The site on this FCP1 homology domain-containing protein from Desulfomicrobium baculatum poses a mixed chemical problem. Its loops set acidic side chains near basic and aromatic ones, so a binder must cover nonpolar surface while compensating the charges it takes out of water. The binder here is a helical minibinder of 64 residues.

Target sequence: MIDRMDVIALDLEGTLISDAESQRPRPGLRKFLVACKKMAGRVVMFTAVKEDRFRAVARSLVNRRYVPPWFENMEYISWSGFKKDLRFIPRANPELAVLVDDYPDFVLSEQVHRWIKVESFQSPYSCYDTELSRVLKILEQMNE

Starting binder: QNFTPRDLAILASISGLTERARAAAESGDPEIIARAKREMENHPFPSKREAKLVLMVYRKYFGD

Predicted structure:
Amino acid sequence: MIDRMDVIALDLEGTLISDAESQRPRPGLRKFLVACKKMAGRVVMFTAVKEDRFRAVARSLVNRRYVPPWFENMEYISWSGFKKDLRFIPRANPELAVLVDDYPDFVLSEQVHRWIKVESFQSPYSCYDTELSRVLKILEQMNE
Amino acid sequence: QNFTPRDLAILASISGLTERARAAAESGDPEIIARAKREMENHPFPSKREAKLVLMVYRKYFGD
Repeated sequence: MIDRMDVIALDLEGTLISDAESQRPRPGLRKFLVACKKMAGRVVMFTAVKEDRFRAVARSLVNRRYVPPWFENMEYISWSGFKKDLRFIPRANPELAVLVDDYPDFVLSEQVHRWIKVESFQSPYSCYDTELSRVLKILEQMNE
Repeated sequence: QNFTPRDLAILASISGLTERARAAAESGDPEIIARAKREMENHPFPSKREAKLVLMVYRKYFGD
């Protein structure tokens, strides 16, 4: 079935990096982000990490060349509660948005069909982790 | 449950929030309970780990 997406909403900790303290990039992070940006009109940050802390983490990752320069300035989603409701994304149709996240308890039950589950990036951190490649293939299939 | 030293530090930092949640639940007052739920739902999180621990406290006193 043909799925379309206008917005890719990305979790940070456990999905793209280890956590905000250790800031270990997941294998394939830069390639993944570049592909997402080509694929969707908006790539947004949907994280429990406060915006000012996210910006500092993103700046560090840019300086270390693990992410594209635009990552530091990407759209950040303001949200509250305990669910990453896609309706928090301004000027977006929730049925054309996709959430990439490793933590099921943040996923609104009515929106599970718009969620791509990611296996958590946690210790021991394998340099052979291919999870972002798997997610990218799913996103490519949804975009067809 | 095995809490890391980081988990214990976070639990200590949110102890006021936790005590207010407990007191609200014990009160049985719908208005006080609703206020406590809103406080927890609007709590700014420095990390996903803190968000998980606050959600744990929320579930303990208010259920799903």

All structures and outcomes are computed, and none has been confirmed by experiment. Each variant is built on and compared with the incumbent, the best design so far. Swaps always refer to binder residues.

## Variant 1

Glu41→Leu + Pro44→Ile alters helix 2 and the following loop. Glu41 shares a backbone hydrogen bond with target Gly81 and rests against it and Phe82, while Pro44 grazes target Lys50. The predicted affinity falls far below the incumbent's. No reliable bound arrangement emerges, and either swap could be responsible.

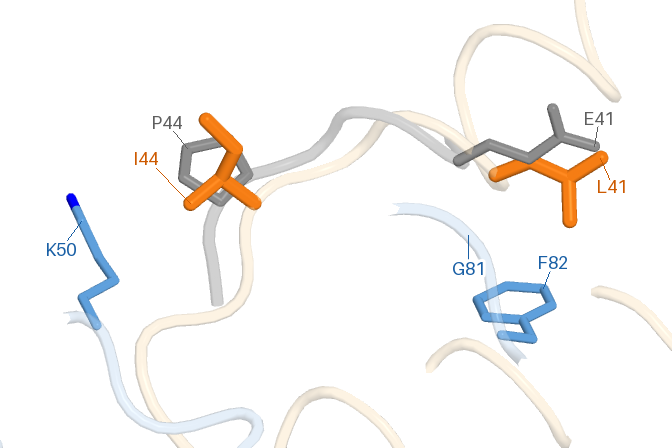
Glu41→Leu + Pro44→Ile near target Lys50, Gly81 and Phe82, with old side chains gray, new ones orange and target residues blue. Only one of the repeated predictions is pictured each time, with dashes for its possible hydrogen bonds; the text follows the consensus of the predictions, so the two can differ.

## Variant 2

Val54→Ile + Arg59→Lys changes helix 3, where Val54 touches target Phe82 and Arg59 forms a salt bridge with target Asp105, close to the like-charged Lys83. The variant behaves as the incumbent's equal in the prediction. Ile54 keeps the packing and Lys59 the bridge, as suits conservative swaps.

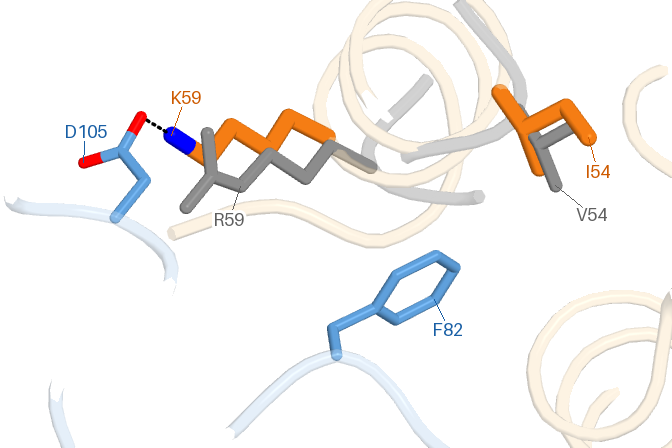
Val54→Ile + Arg59→Lys with target Phe82 and Asp105.

## Variant 3

In Arg6→Glu + Tyr61→Phe, helix 1's Arg6 starts in a salt bridge with target Glu21, and Tyr61 has no lasting contact. Judged against the incumbent, the pair confers no real change in predicted binding. Neither new residue engages the target, suggesting that the bridge is dispensable.

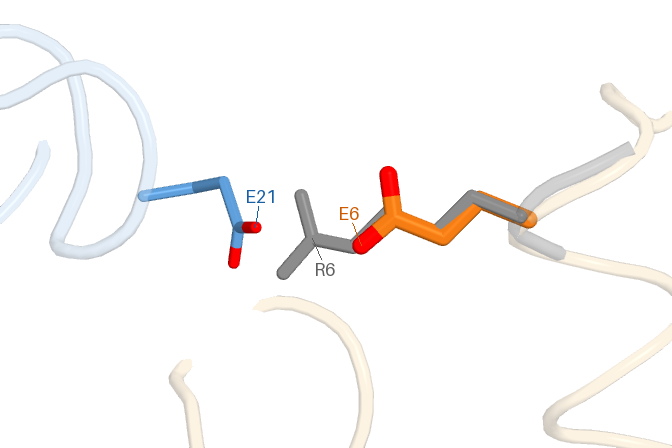
Arg6→Glu with target Glu21.

## Variant 4

Lys48→Arg + Tyr58→Gln alters helix 3. Lys48 bridges target Asp11, Asp101 and Asp102, hydrogen-bonds with Glu13 and touches Phe106; Tyr58 lies against target Phe82. Computed affinity declines steeply from the incumbent's, and the binder has no dependable placement. Arginine's broad tip may fit the acidic cluster poorly, or glutamine may be an inadequate substitute for the ring.

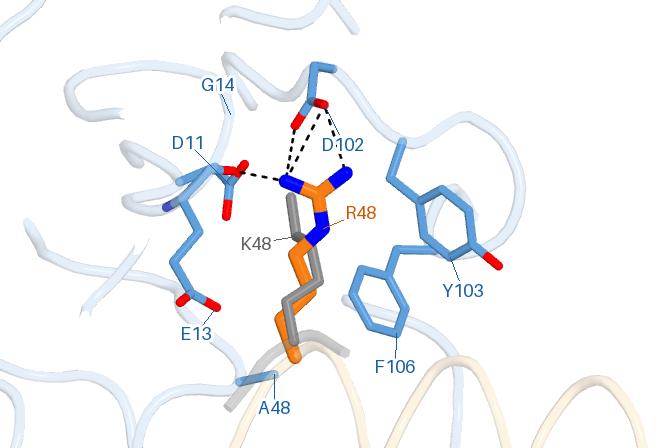
Lys48→Arg among target Asp11, Glu13, Asp102, Tyr103 and Phe106.

## Variant 5

Val54→Phe + Tyr58→Leu replaces helix 3 residues that both contact target Phe82. The variant is modelled as a severely compromised binder, with no trustworthy docking. Moving the ring one helical turn preserves hydrophobicity but changes shape, so crowding at 54 or lost coverage at 58 is plausible.

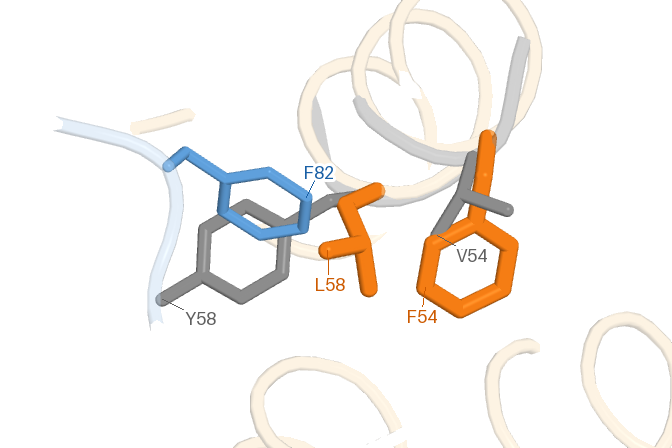
Val54→Phe + Tyr58→Leu laid onto the earlier design's pose, beside target Phe82.

## Variant 6

Met40→Trp + Glu41→Tyr changes helix 2, where Met40 brushes target Phe82 and Glu41 holds target Gly81 and Phe82. Against the incumbent, the pair confers diminished predicted binding. The bound geometry is uncertain; adjacent large rings may obstruct the close backbone approach to that target loop.

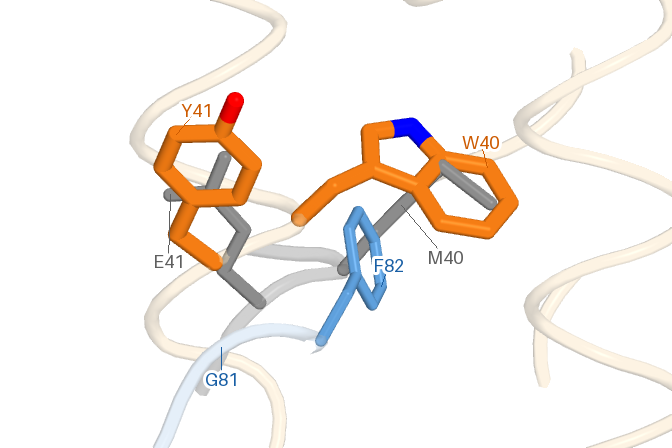
Met40→Trp + Glu41→Tyr with target Gly81 and Phe82.

## Variant 7

In Asn42→Asp + Phe45→Trp, Asn42 of helix 2 only skims target Ser80, while loop residue Phe45 packs against target Phe82. Predicted affinity stays about level with the incumbent's. Asp42 remains marginal and Trp45 merely brushes target Ala48, Lys50 and Phe82, so firm ring packing at 45 seems unnecessary.

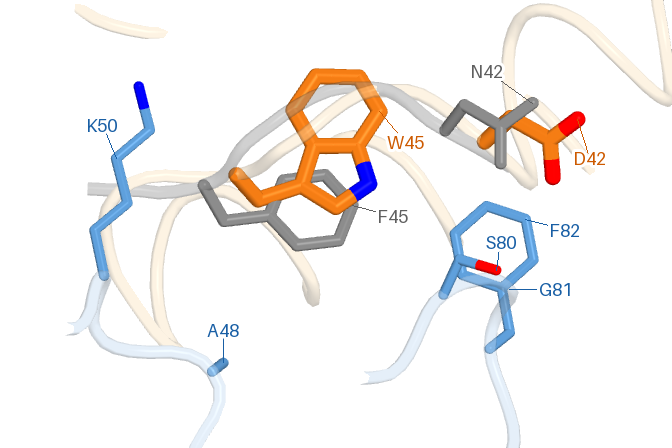
Asn42→Asp + Phe45→Trp near target Ala48, Lys50, Ser80 and Phe82.

## Variant 8

Tyr58→Asn + Arg59→Glu replaces helix 3's contacts with target Phe82 and Asp105. The variant behaves as a much weaker binder in the prediction and finds no convincing placement. Charge repulsion could contribute, but every variant so far that removes the ring at 58 fares very badly.

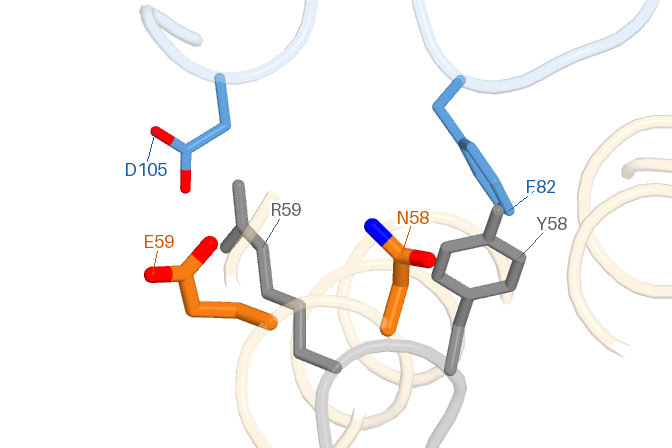
Tyr58→Asn + Arg59→Glu with target Phe82 and Asp105.

## Variant 9

Arg6→Lys + Pro44→Gln changes the salt-bridge partner of target Glu21 and the loop residue grazing target Lys50. Judged against the incumbent, it confers improved predicted binding, and both swaps are carried forward. Lys6 keeps the bridge and Gln44 still only grazes Lys50, so the contacts leave the gain unexplained.

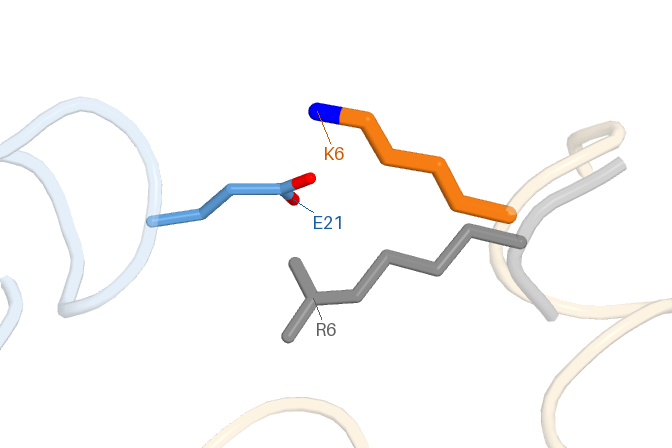
Arg6→Lys with target Glu21.

## Variant 10

In Ile32→Arg + Pro46→Asn, helix 2's Ile32 has no stable target contact, and loop residue Pro46 hydrogen-bonds through its backbone to target Arg53. Computed affinity shows a large improvement, making this the incumbent.

Asn46 keeps that bond and adds one to target Lys50, while binder Lys48 gains packing on target Tyr103. Replacing the rigid proline may let the loop settle better. Arg32 stays off the target, though an indirect contribution remains possible.

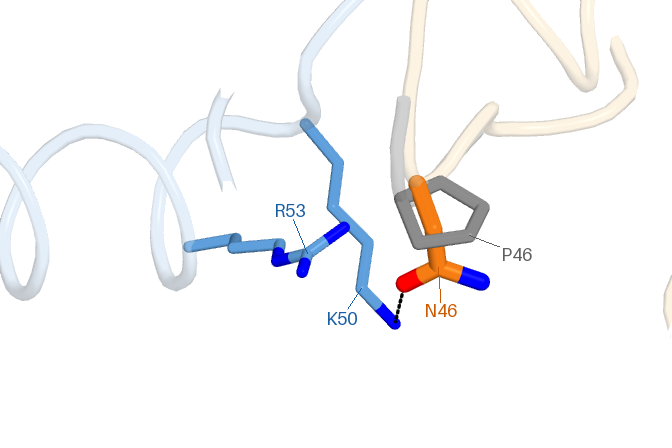
Pro46→Asn with target Lys50 and Arg53.

## Variant 11

Phe45→Ser + Lys52→Ile comes next. Phe45 now touches target Ala48 and Phe82 and shares a backbone hydrogen bond with Lys50; Lys52 of helix 3 lies on target Tyr103. The variant is modelled as an improved binder, and both swaps are kept.

Ser45 retains only the backbone bond, and Ile52 packs on Tyr103. Binder Lys48 loses its bridge to target Asp101 and, along with binder Ala51, its contact with target Phe106. Isoleucine may suit the tyrosine ring better, or serine may relieve crowding; the pairing cannot separate these.

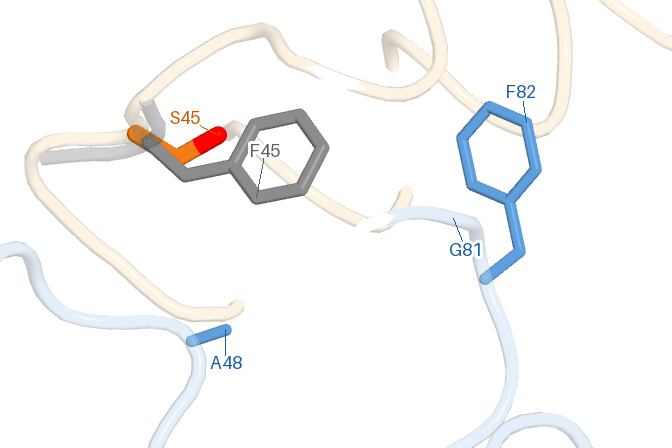
Phe45→Ser near target Ala48, Gly81 and Phe82.

## Variant 12

Gln44→Pro + Asn46→Ser alters the loop, where Gln44 now packs against target Lys50 and Asn46 bonds to target Lys50 and Arg53. Relative to the incumbent, predicted binding is essentially unchanged. Pro44 keeps the packing, and Ser46 keeps only the Arg53 bond. Asn46's bond to Lys50 is therefore unlikely to explain the earlier gain by itself.

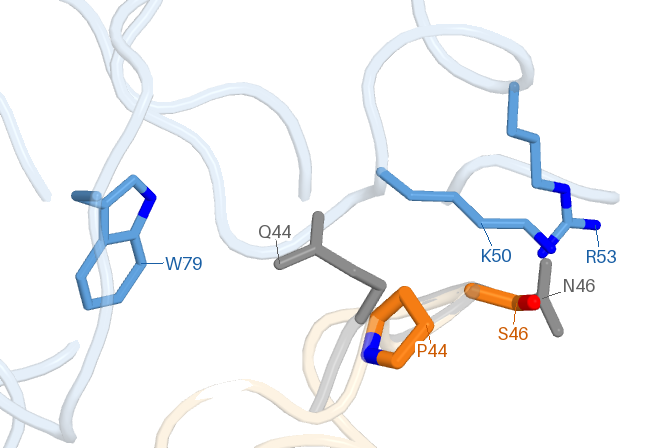
Gln44→Pro + Asn46→Ser near target Lys50, Arg53 and Trp79.

## Variant 13

In Glu41→Asn + Lys48→Ile, Glu41 contacts target Gly81 and Phe82, while Lys48 bridges target Asp11 and Asp102 and touches Glu13 and Tyr103. Predicted affinity declines from the incumbent's. Asn41 holds Gly81 but loses Phe82. Ile48 keeps its backbone bond to Glu13 and reaches target Phe106, but forms no salt bridges. Uncompensated acids are a likely cost, though Asn41 may share the blame.

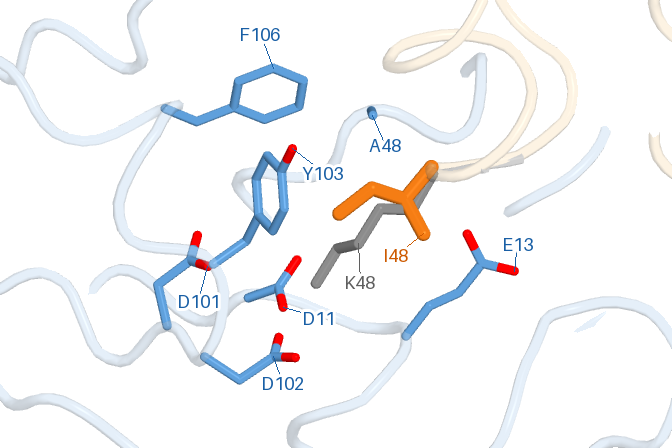
Lys48→Ile among target Asp11, Glu13, Asp101, Asp102, Tyr103 and Phe106.

## Variant 14

Gln44→Trp + Asn46→Trp replaces the loop residues resting on target Lys50 and bonding to Lys50 and Arg53. The variant behaves as a far poorer binder in the prediction. Trp44 packs on Lys50, and Trp46 bonds to and packs on Arg53 but loses the Lys50 bond. Ser46 loses that bond harmlessly, so bulk in this loop is the likelier problem.

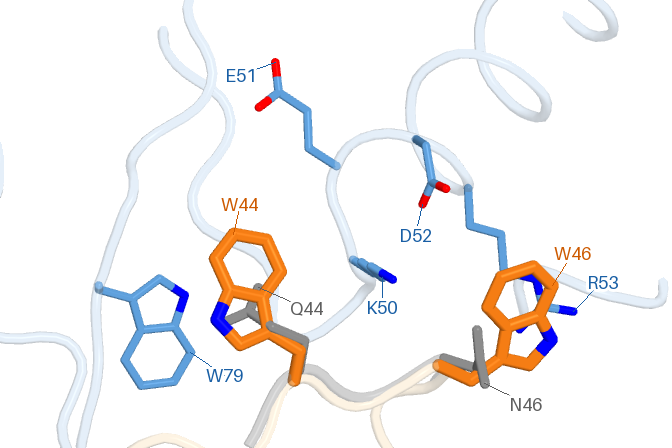
Gln44→Trp + Asn46→Trp near target Lys50, Glu51, Asp52, Arg53 and Trp79.

## Variant 15

Asn42→Ala + Arg59→Glu changes a glancing contact with target Ser80 and the salt bridge to target Asp105. Against the incumbent, it confers no appreciable change in computed binding. Ala42 still skims Ser80, and Glu59 has no persistent contact. The bridge appears optional, pointing to Tyr58→Asn as the main trouble in variant 8, although the background differs.

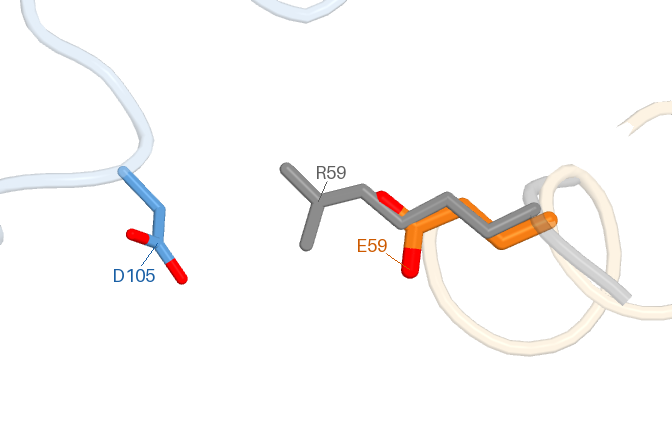
Arg59→Glu with target Asp105.

## Variant 16

In Ser45→Ala + Tyr58→Trp, Ser45 pairs its backbone with target Lys50 and Tyr58 covers target Phe82. Predicted affinity shows no real departure from the incumbent's. Both contacts survive, though binder Glu41 slips off Phe82. Position 45 apparently needs no hydroxyl, and 58 accepts another large aromatic.

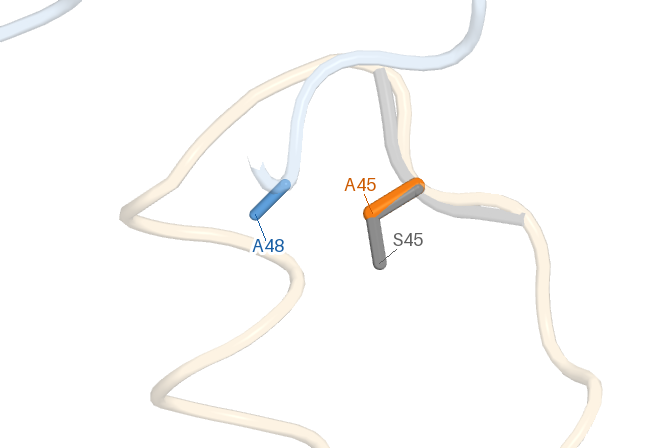
Ser45→Ala near target Ala48.

## Variant 17

Thr18→Ile + Gln44→Leu alters a helix 1 residue with no steady target contact and the loop residue on target Lys50. The variant is modelled as equivalent to the incumbent. Ile18 stays clear and Leu44 packs on Lys50. This tolerance of an aliphatic residue at 44 casts suspicion on Glu41→Leu in variant 1.

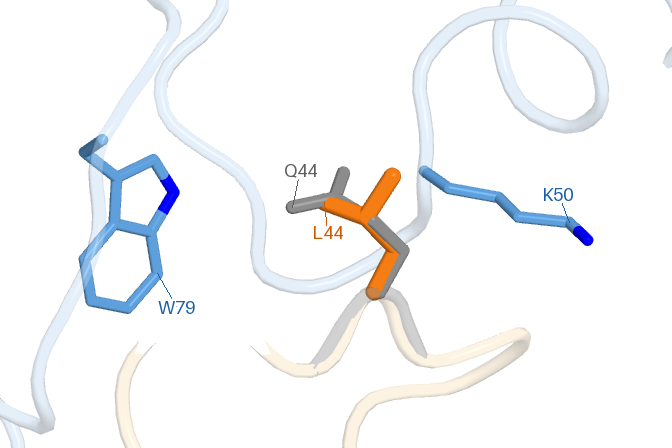
Gln44→Leu near target Lys50 and Trp79.

## Variant 18

In Lys6→Arg + Leu55→Phe, Lys6 bridges target Glu21 and Leu55 of helix 3 touches target Phe82. Judged against the incumbent, the pair leaves predicted binding about the same. Both interactions persist, suggesting that 55 has room for a ring and that 6 has little preference between these bases.

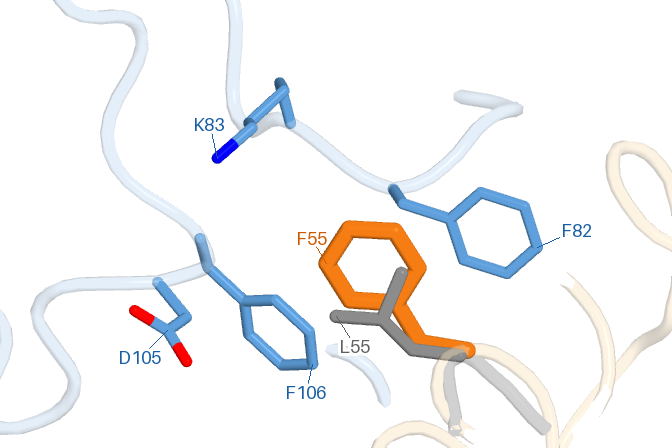
Leu55→Phe near target Phe82, Lys83, Asp105 and Phe106.

## The resulting design

The overall best is variant 11, which carries Arg6→Lys + Ile32→Arg + Pro44→Gln + Phe45→Ser + Pro46→Asn + Lys52→Ile. It is predicted to bind far better than the start, with a confidently modelled interface.

Final binder: QNFTPKDLAILASISGLTERARAAAESGDPERIARAKREMENHQSNSKREAILVLMVYRKYFGD

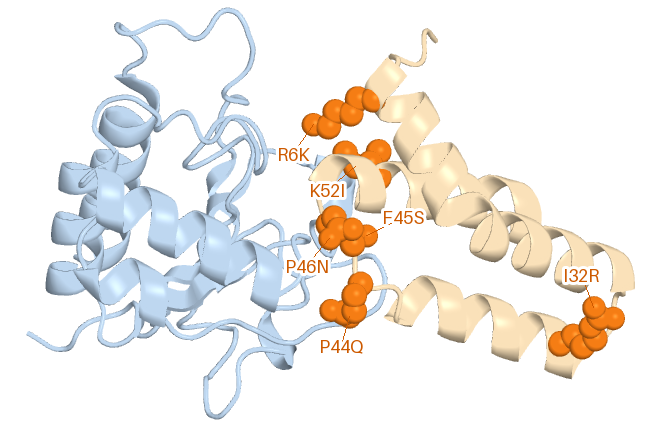
The whole final complex, with the target pale blue, the binder pale orange and side chains that differ from the start as orange spheres.

## What the target wants

Because all swaps come in pairs, preferences at single positions are inferences. The predictions favor lysine at binder position 48, facing target Asp11, Glu13 and Asp102, and nonpolar cover for target Phe82: tyrosine or tryptophan at 58, valine or isoleucine at 54, and leucine or phenylalanine at 55. They also favor keeping binder Glu41 against target Gly81, and Ile52 on target Tyr103.

In the binder's loop, the favored residues are small at 45 and small and polar at 46, with backbone bonds to target Lys50 and Arg53. Position 44 accepts glutamine, proline or leucine, and the salt bridges from 6 and 59 appear expendable. The predictions argue against replacing Lys48 or Glu41, removing the ring at 58, and placing paired bulky aromatics at 40 and 41 or at 44 and 46.